Designing a minibinder against a DUF3630 family protein

The surface our binder covers is mostly beta strand, bordered by loops, with aromatic side chains lying among acidic and polar ones. It belongs to a DUF3630 family protein from Chitinophagaceae, and the binder is a helical miniprotein of 78 residues. Every structure and every effect on binding here comes from computation, with nothing measured at the bench.

Target: MNPTLRNHVGYNEAVLDDDASYEKFHRWADVIADKLKISFTKKLDDFEALYWDFIYKGTALTLSFNIFNGISVFPSLEEKSEHFENAAIAELVDALKDADPGEA

Starting binder: MSVKEIIRELMPLEFSRLEKEFARKMQESGDPKFFFEFREEINELVDRVAEELDEENAERLREVFREYLDKVEEKVFQ

Predicted starting complex, target first:
Amino acid sequence: MNPTLRNHVGYNEAVLDDDASYEKFHRWADVIADKLKISFTKKLDDFEALYWDFIYKGTALTLSFNIFNGISVFPSLEEKSEHFENAAIAELVDALKDADPGEA
Amino acid sequence: MSVKEIIRELMPLEFSRLEKEFARKMQESGDPKFFFEFREEINELVDRVAEELDEENAERLREVFREYLDKVEEKVFQ
């Protein structure tokens, strides 16, 4: 699945996969780290969910999955309508456009 | 209409942000009081979303989150 951009009441989300698994999450994490040249700054592991923070284009973003939502990236801070956060997500979608996390 | 579709349509990232904050608090402290705070936040969110649904879908949403919160509670207090 190619990443797609989704907007939620003034902020962008990059949808990477509508279905979630730990394996797919880790594959997307590897792709993101490699393609975007980032390191994850904080990793939260919880009940059937992962939330890994990173900095991209000076913006704090979260790579996420949980039991109800697929794998996505959204701004770590809850500051809606911020131009820089939305631009960073859009640039991320473009940068990952032809990425293929493959099989493990 | 599935409950996952309801969540994505009516509470796009609200659940994810609440769950992330709960996960952070449990990782930093592990204090079970954060489960009761999380449950209250989730119940408030579910109540608001359920008001936008017909009775059948409202009950389905409440049931899914009740089951989810029971599993979270079991894990917190195991």

At the outset, the binder's helix 2 lies across the target's strands, over L44, Y51 and F74. Helices 1 and 4 meet the target's loop residue F68, and helix 4 also reaches F47. Each trial changes binder residues in the running best, initially this starting design.

Trial 1. We begin with R17E, E19V and K20V in helix 2, and V64Y in helix 4. R17 touches the target's F74, P75 and E78, E19 hydrogen-bonds to Y51, K20 forms a salt bridge with D53, and V64 rests against F68. Predicted affinity drops sharply relative to the running best. The variant cannot be placed reliably, so we have no new contacts to read. Losing two positive charges near target acids may hurt, but the four changes cannot be separated.

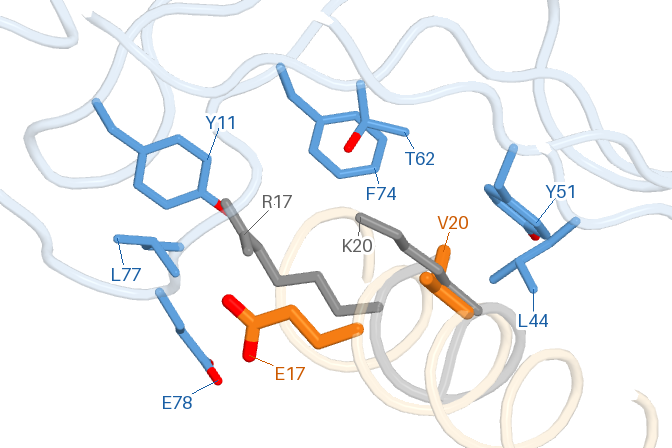
K20V and R17E near the target's Y51, T62, F74 and E78, with the variant laid onto the earlier pose and old side chains gray, new ones orange and target residues blue. Here and below, any dashes link polar atoms that lie close in one sampled model; a bond that most other predictions lack is treated as absent in the text.

Trial 2. F22A removes a helix 2 ring that only grazes the target's D46. According to the prediction, the binder is no better or worse at holding the target. The alanine sits against F47, and nearby contacts shift a little. The ring apparently contributes little here, and the running best stands.

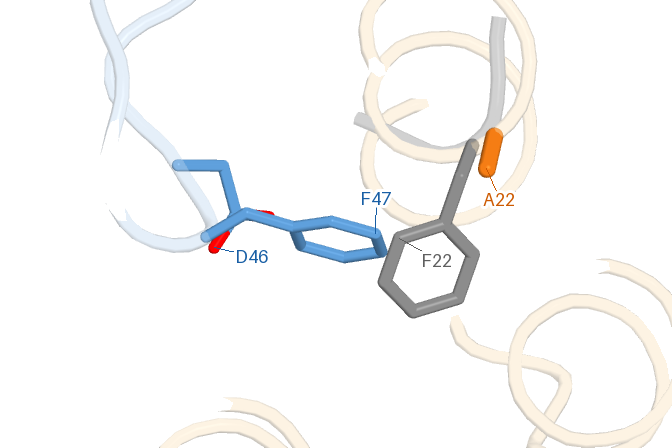
F22A beside the target's D46 and F47.

Trial 3. E19N replaces an acid that hydrogen-bonds to the target's Y51 but lies close to the negative D46. If we made this change, binding would probably be much the same. Asparagine keeps the bond and the packing with Y51 while removing the like-charge pairing, which suggests that the repulsion costs little. We keep E19.

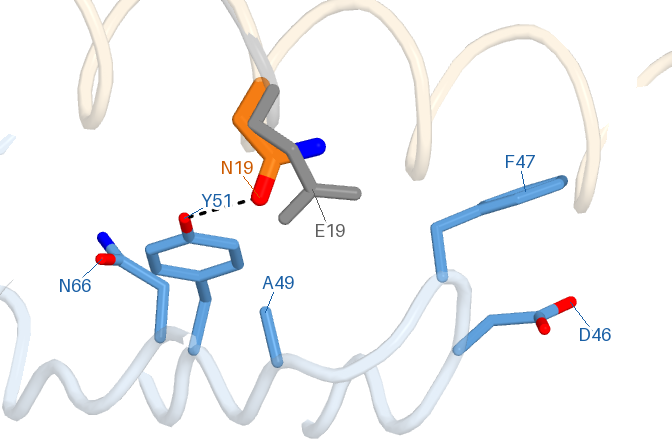
E19N among the target's D46, Y51 and N66.

Trial 4. In helix 4, F65 lies against the target's F68 and K75 against F47. We evaluate F65M with K75R, and the result is a tighter predicted binder than the running best. Both new side chains keep the same partners. Elsewhere, binder P12 and E14 gain hydrogen bonds to N69 and H8, while two packing contacts disappear. A small resettling may explain the gain, though neither change can claim it alone. Both are carried forward.

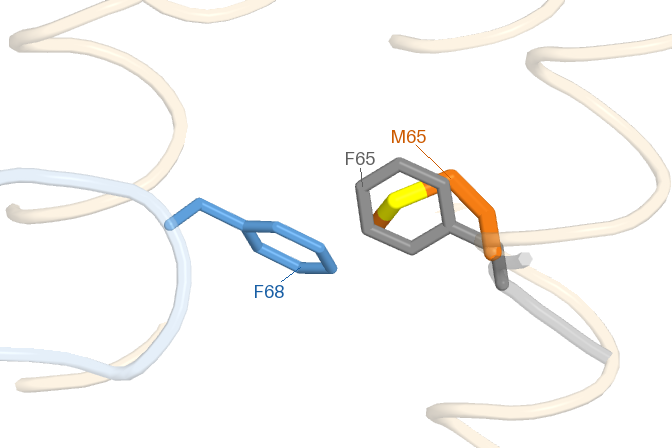
F65M next to the target's F68.

Trial 5. Now take S16W and R17N in helix 2. S16 hydrogen-bonds to the target's N66 and N69, R17 to the backbone of P75, and both touch F74. This variant is predicted to bind far less tightly than the running best, and it has no dependable pose. Tryptophan may be too bulky for the space serine occupies, although the loss of arginine could also matter.

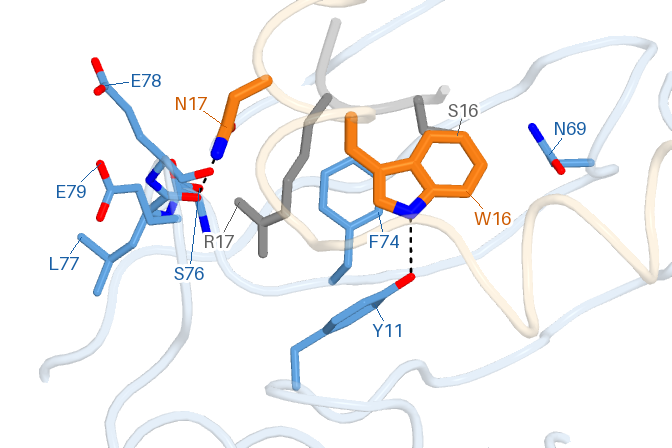
S16W and R17N near the target's Y11, N69 and F74.

Trial 6. Here K4A, R8S and L10H in helix 1 accompany K20Q. K4 lies against the target's F68, R8 bonds to the backbone of D18 and F68, L10 brushes H8, and K20 engages Y51, D53 and T62. Computed affinity falls steeply. A4 scarcely reaches F68, S8 bonds to R6 instead, and H10 finds no lasting partner. Q20 keeps only Y51, so the lost salt bridge and hydrogen bond are plausible culprits, alongside the helix 1 losses.

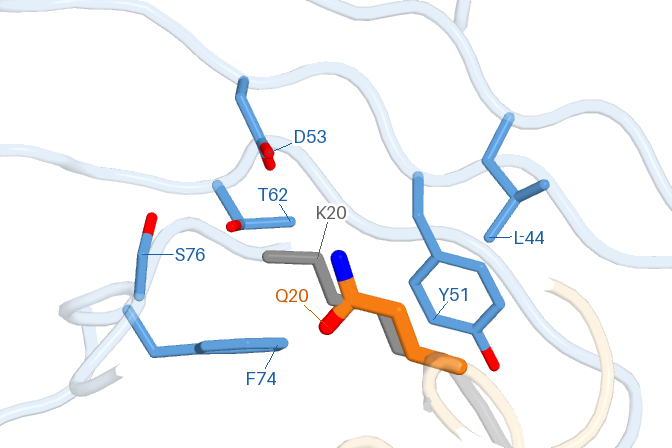
K20Q facing the target's Y51, D53 and T62.

Trial 7. E19K reverses the charge beside the target's Y51 and D46, while R75Y replaces the arginine on F47. The prediction makes this binder much worse at holding the target. Yet K19 gains a salt bridge with D46 and a bond to the F47 backbone, and Y75 still touches F47. These contacts do not explain the decline, though K19 does give up the hydrogen bond to Y51. An attractive new charge pair guarantees nothing.

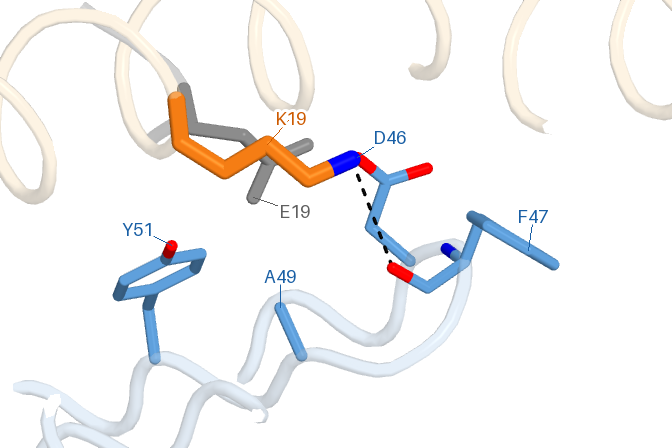
E19K with the target's D46, F47, A49 and Y51.

Trial 8. P12G alters the loop before helix 2, where proline touches the target's H8 and its backbone bonds to N69. With this change, binding would probably improve. Glycine leaves H8 but keeps the N69 bond, and binder R8 trades its backbone hydrogen bonds for a salt bridge with D18. A more flexible loop may let the helices settle more comfortably. G12 joins the running best.

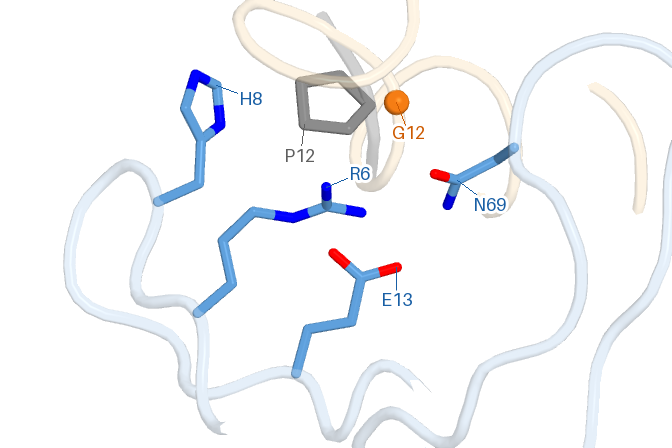
P12G near the target's H8 and N69.

Trial 9. R8 in helix 1 now pairs with the target's D18, close to the positive R6, and A23 in helix 2 touches L44 and D46. We test R8Y with A23W and get a looser predicted binder. Y8 bonds to R6 but abandons D18, while W23 reaches F47 and leaves L44. Either the lost salt bridge or a poorly fitting rigid ring could be responsible.

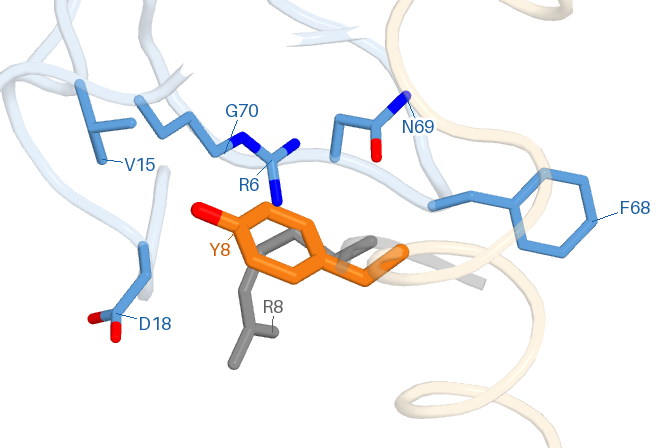
R8Y among the target's R6, D18 and N69.

Trial 10. R24K and E28Y sit farther along helix 2, where both original residues skim the target's K42, and R24 also skims L44. The variant is expected to bind about as tightly as the running best. K24 remains marginal and Y28 has no stable contact, as we might expect at the rim of an interface. Neither is kept.

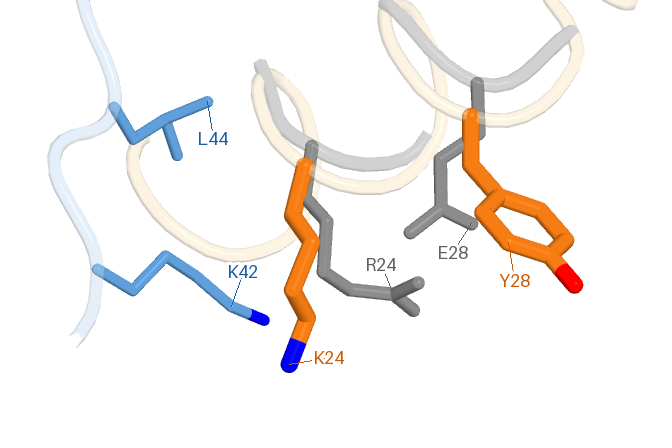
R24K and E28Y near the target's K42 and L44.

Trial 11. Next come S16L, R17F and A23M in helix 2, with K71R in helix 4. S16 bonds to the target's N66 and N69, R17 touches F74 and P75, A23 meets L44 and D46, and K71 has no regular partner. Predicted affinity increases. L16 nestles against Y51, N69 and F74, and F17 lies on Y11 and F74. M23 stretches across L44, D45, D46, F47, A49 and Y51, while R71 forms a salt bridge with E48. Binder E19 also picks up a bond to N66. Covering the aromatic surface with nonpolar side chains probably outweighs the lost hydrogen bonds, but the credit belongs to the group. All four go forward.

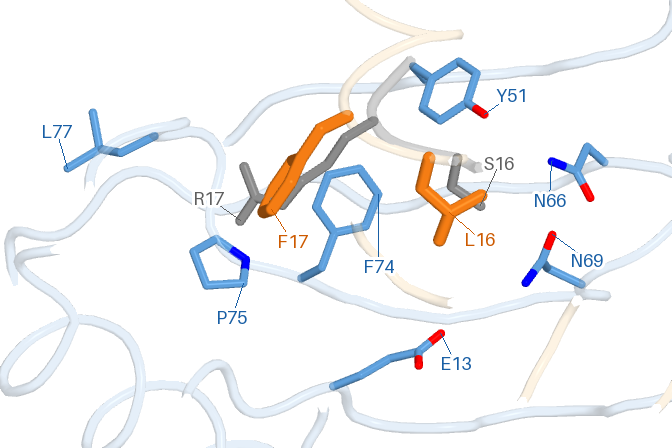
S16L and R17F over the target's Y51, N69 and F74.

Trial 12. R24N shortens a side chain that now just brushes the target's L44. According to the prediction, the binder holds the target about as well as before. N24 gains a hydrogen bond to K42, and binder M23 loses touch with D45. A bond at the rim, competing with water, may be worth little, and R24 stays.

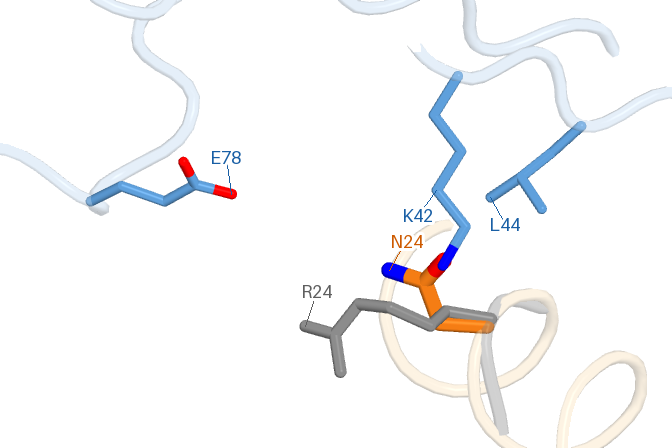
R24N beside the target's K42 and L44.

Trial 13. K4Q replaces the helix 1 lysine on the target's F68, and E21A trims a helix 2 residue with no consistent target contact. If these changes were made, binding would probably be unaffected. Q4 only grazes I67 and F68, and A21 remains unengaged. The lysine's packing seems dispensable, and the running best is unchanged.

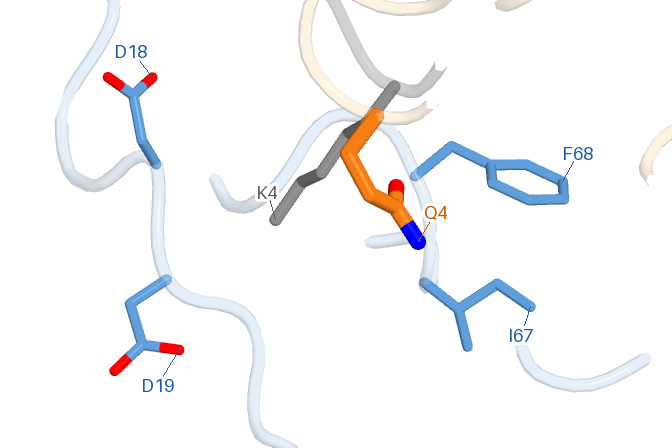
K4Q near the target's I67 and F68.

Trial 14. Q27 in helix 2 bonds to the target's K43 backbone and rests on L44. Evaluating Q27A, we find a binder predicted to be about as tight as the running best. Alanine loses the bond and hardly reaches L44, again suggesting that this edge contributes little. We retain Q27.

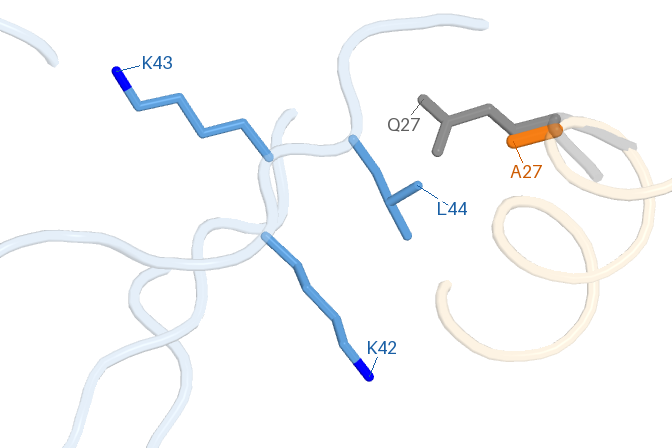
Q27A alongside the target's K43 and L44.

Trial 15. M11Q changes a helix 1 residue with no persistent target contact, and Y68F removes the hydroxyl from a helix 4 ring touching the target's F68. This variant is predicted to bind less tightly. Q11 just reaches N69, and the binder's new phenylalanine keeps the ring contact. The interface offers no clear explanation, so the cost may lie within the binder.

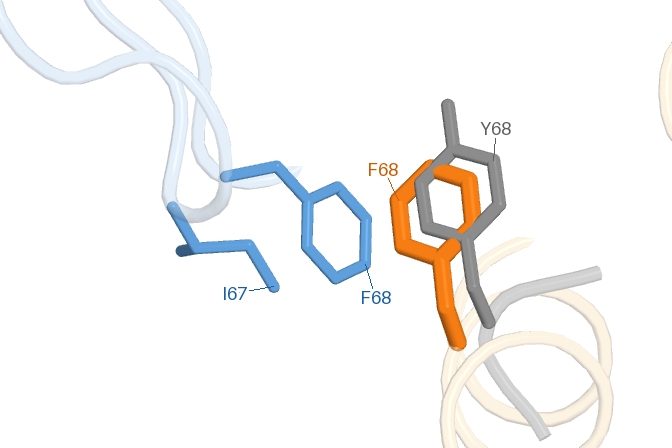
Binder change Y68F against the target's I67 and F68.

Trial 16. L10P and M11F alter the end of helix 1, where neither residue holds a steady contact with the target. Modelled affinity decreases. The replacements make no lasting contacts either. Proline may distort the helix, or methionine may be needed for the binder's own packing, which would also fit the previous trial.

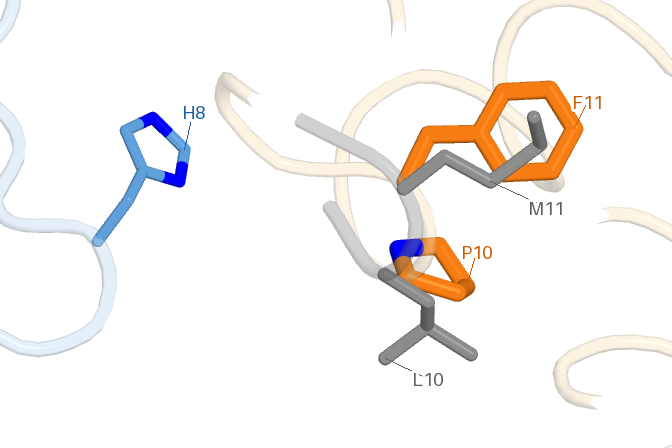
L10P and M11F near the target's H8.

Trial 17. L16Y enlarges the helix 2 leucine that sits against the target's Y51, N69 and F74. The prediction is that it makes the binder worse at holding the target. Tyrosine keeps those partners and adds hydrogen bonds to E13 and S72, but binder K20 loses contact with F74. Crowding, or the cost of burying a hydroxyl, may outweigh the new bonds. A size limit would also fit the earlier variant containing tryptophan here.

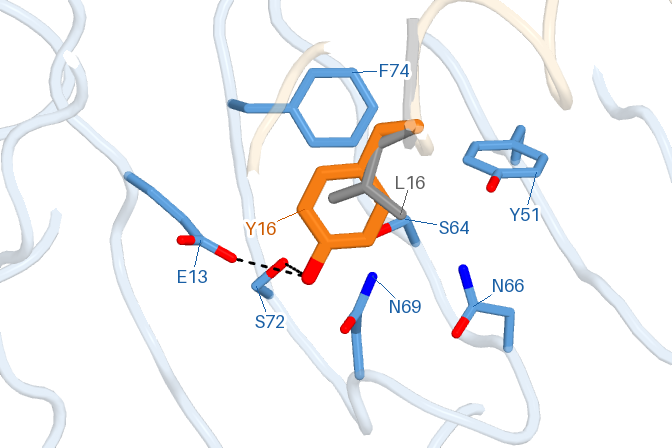
L16Y among the target's E13, Y51, N69, S72 and F74.

The best design overall is the one from trial 11, carrying P12G, S16L, R17F, A23M, F65M, K71R and K75R. Its modelled interface is confident, and it is predicted to bind far better than the starting design.

Final binder: MSVKEIIRELMGLEFLFLEKEFMRKMQESGDPKFFFEFREEINELVDRVAEELDEENAERLREVMREYLDRVEERVFQ

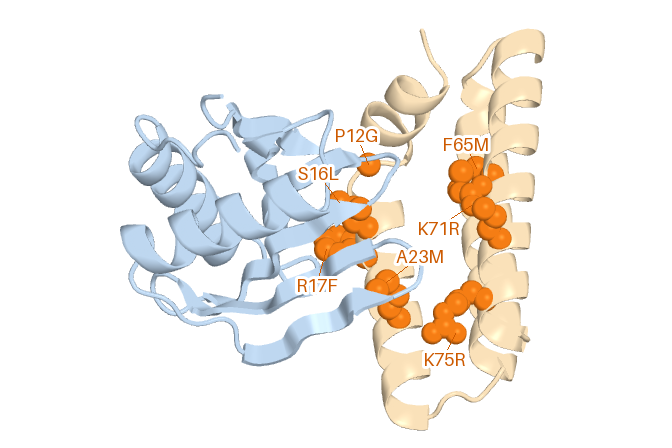
The final complex, with the target pale blue, the binder pale orange and side chains that differ from the start as orange spheres.

So what does this target want? The predictions favor nonpolar cover from helix 2 over the target's Y11, F47, Y51 and F74, supplied together by leucine at binder position 16, phenylalanine at 17 and methionine at 23. The target's F68 is enclosed by binder I7, F15, V64 and Y68. Around this core, the favored design sets positive side chains against target acids: R8 with D18, K20 with D53, R71 with E48 and R75 with D46. Position 19 accepts glutamate or asparagine bonded to Y51, and glycine is preferred to proline at 12. Positions 4, 21, 24, 27 and 28 tolerate the replacements tried.

The predictions argue against large aromatics at 16. With less certainty, because the changes came in groups, they also discourage replacing R8, K20 or M11, or putting proline at 10 or lysine at 19. An extra hydrogen bond or salt bridge is not, by itself, a reason to expect tighter binding.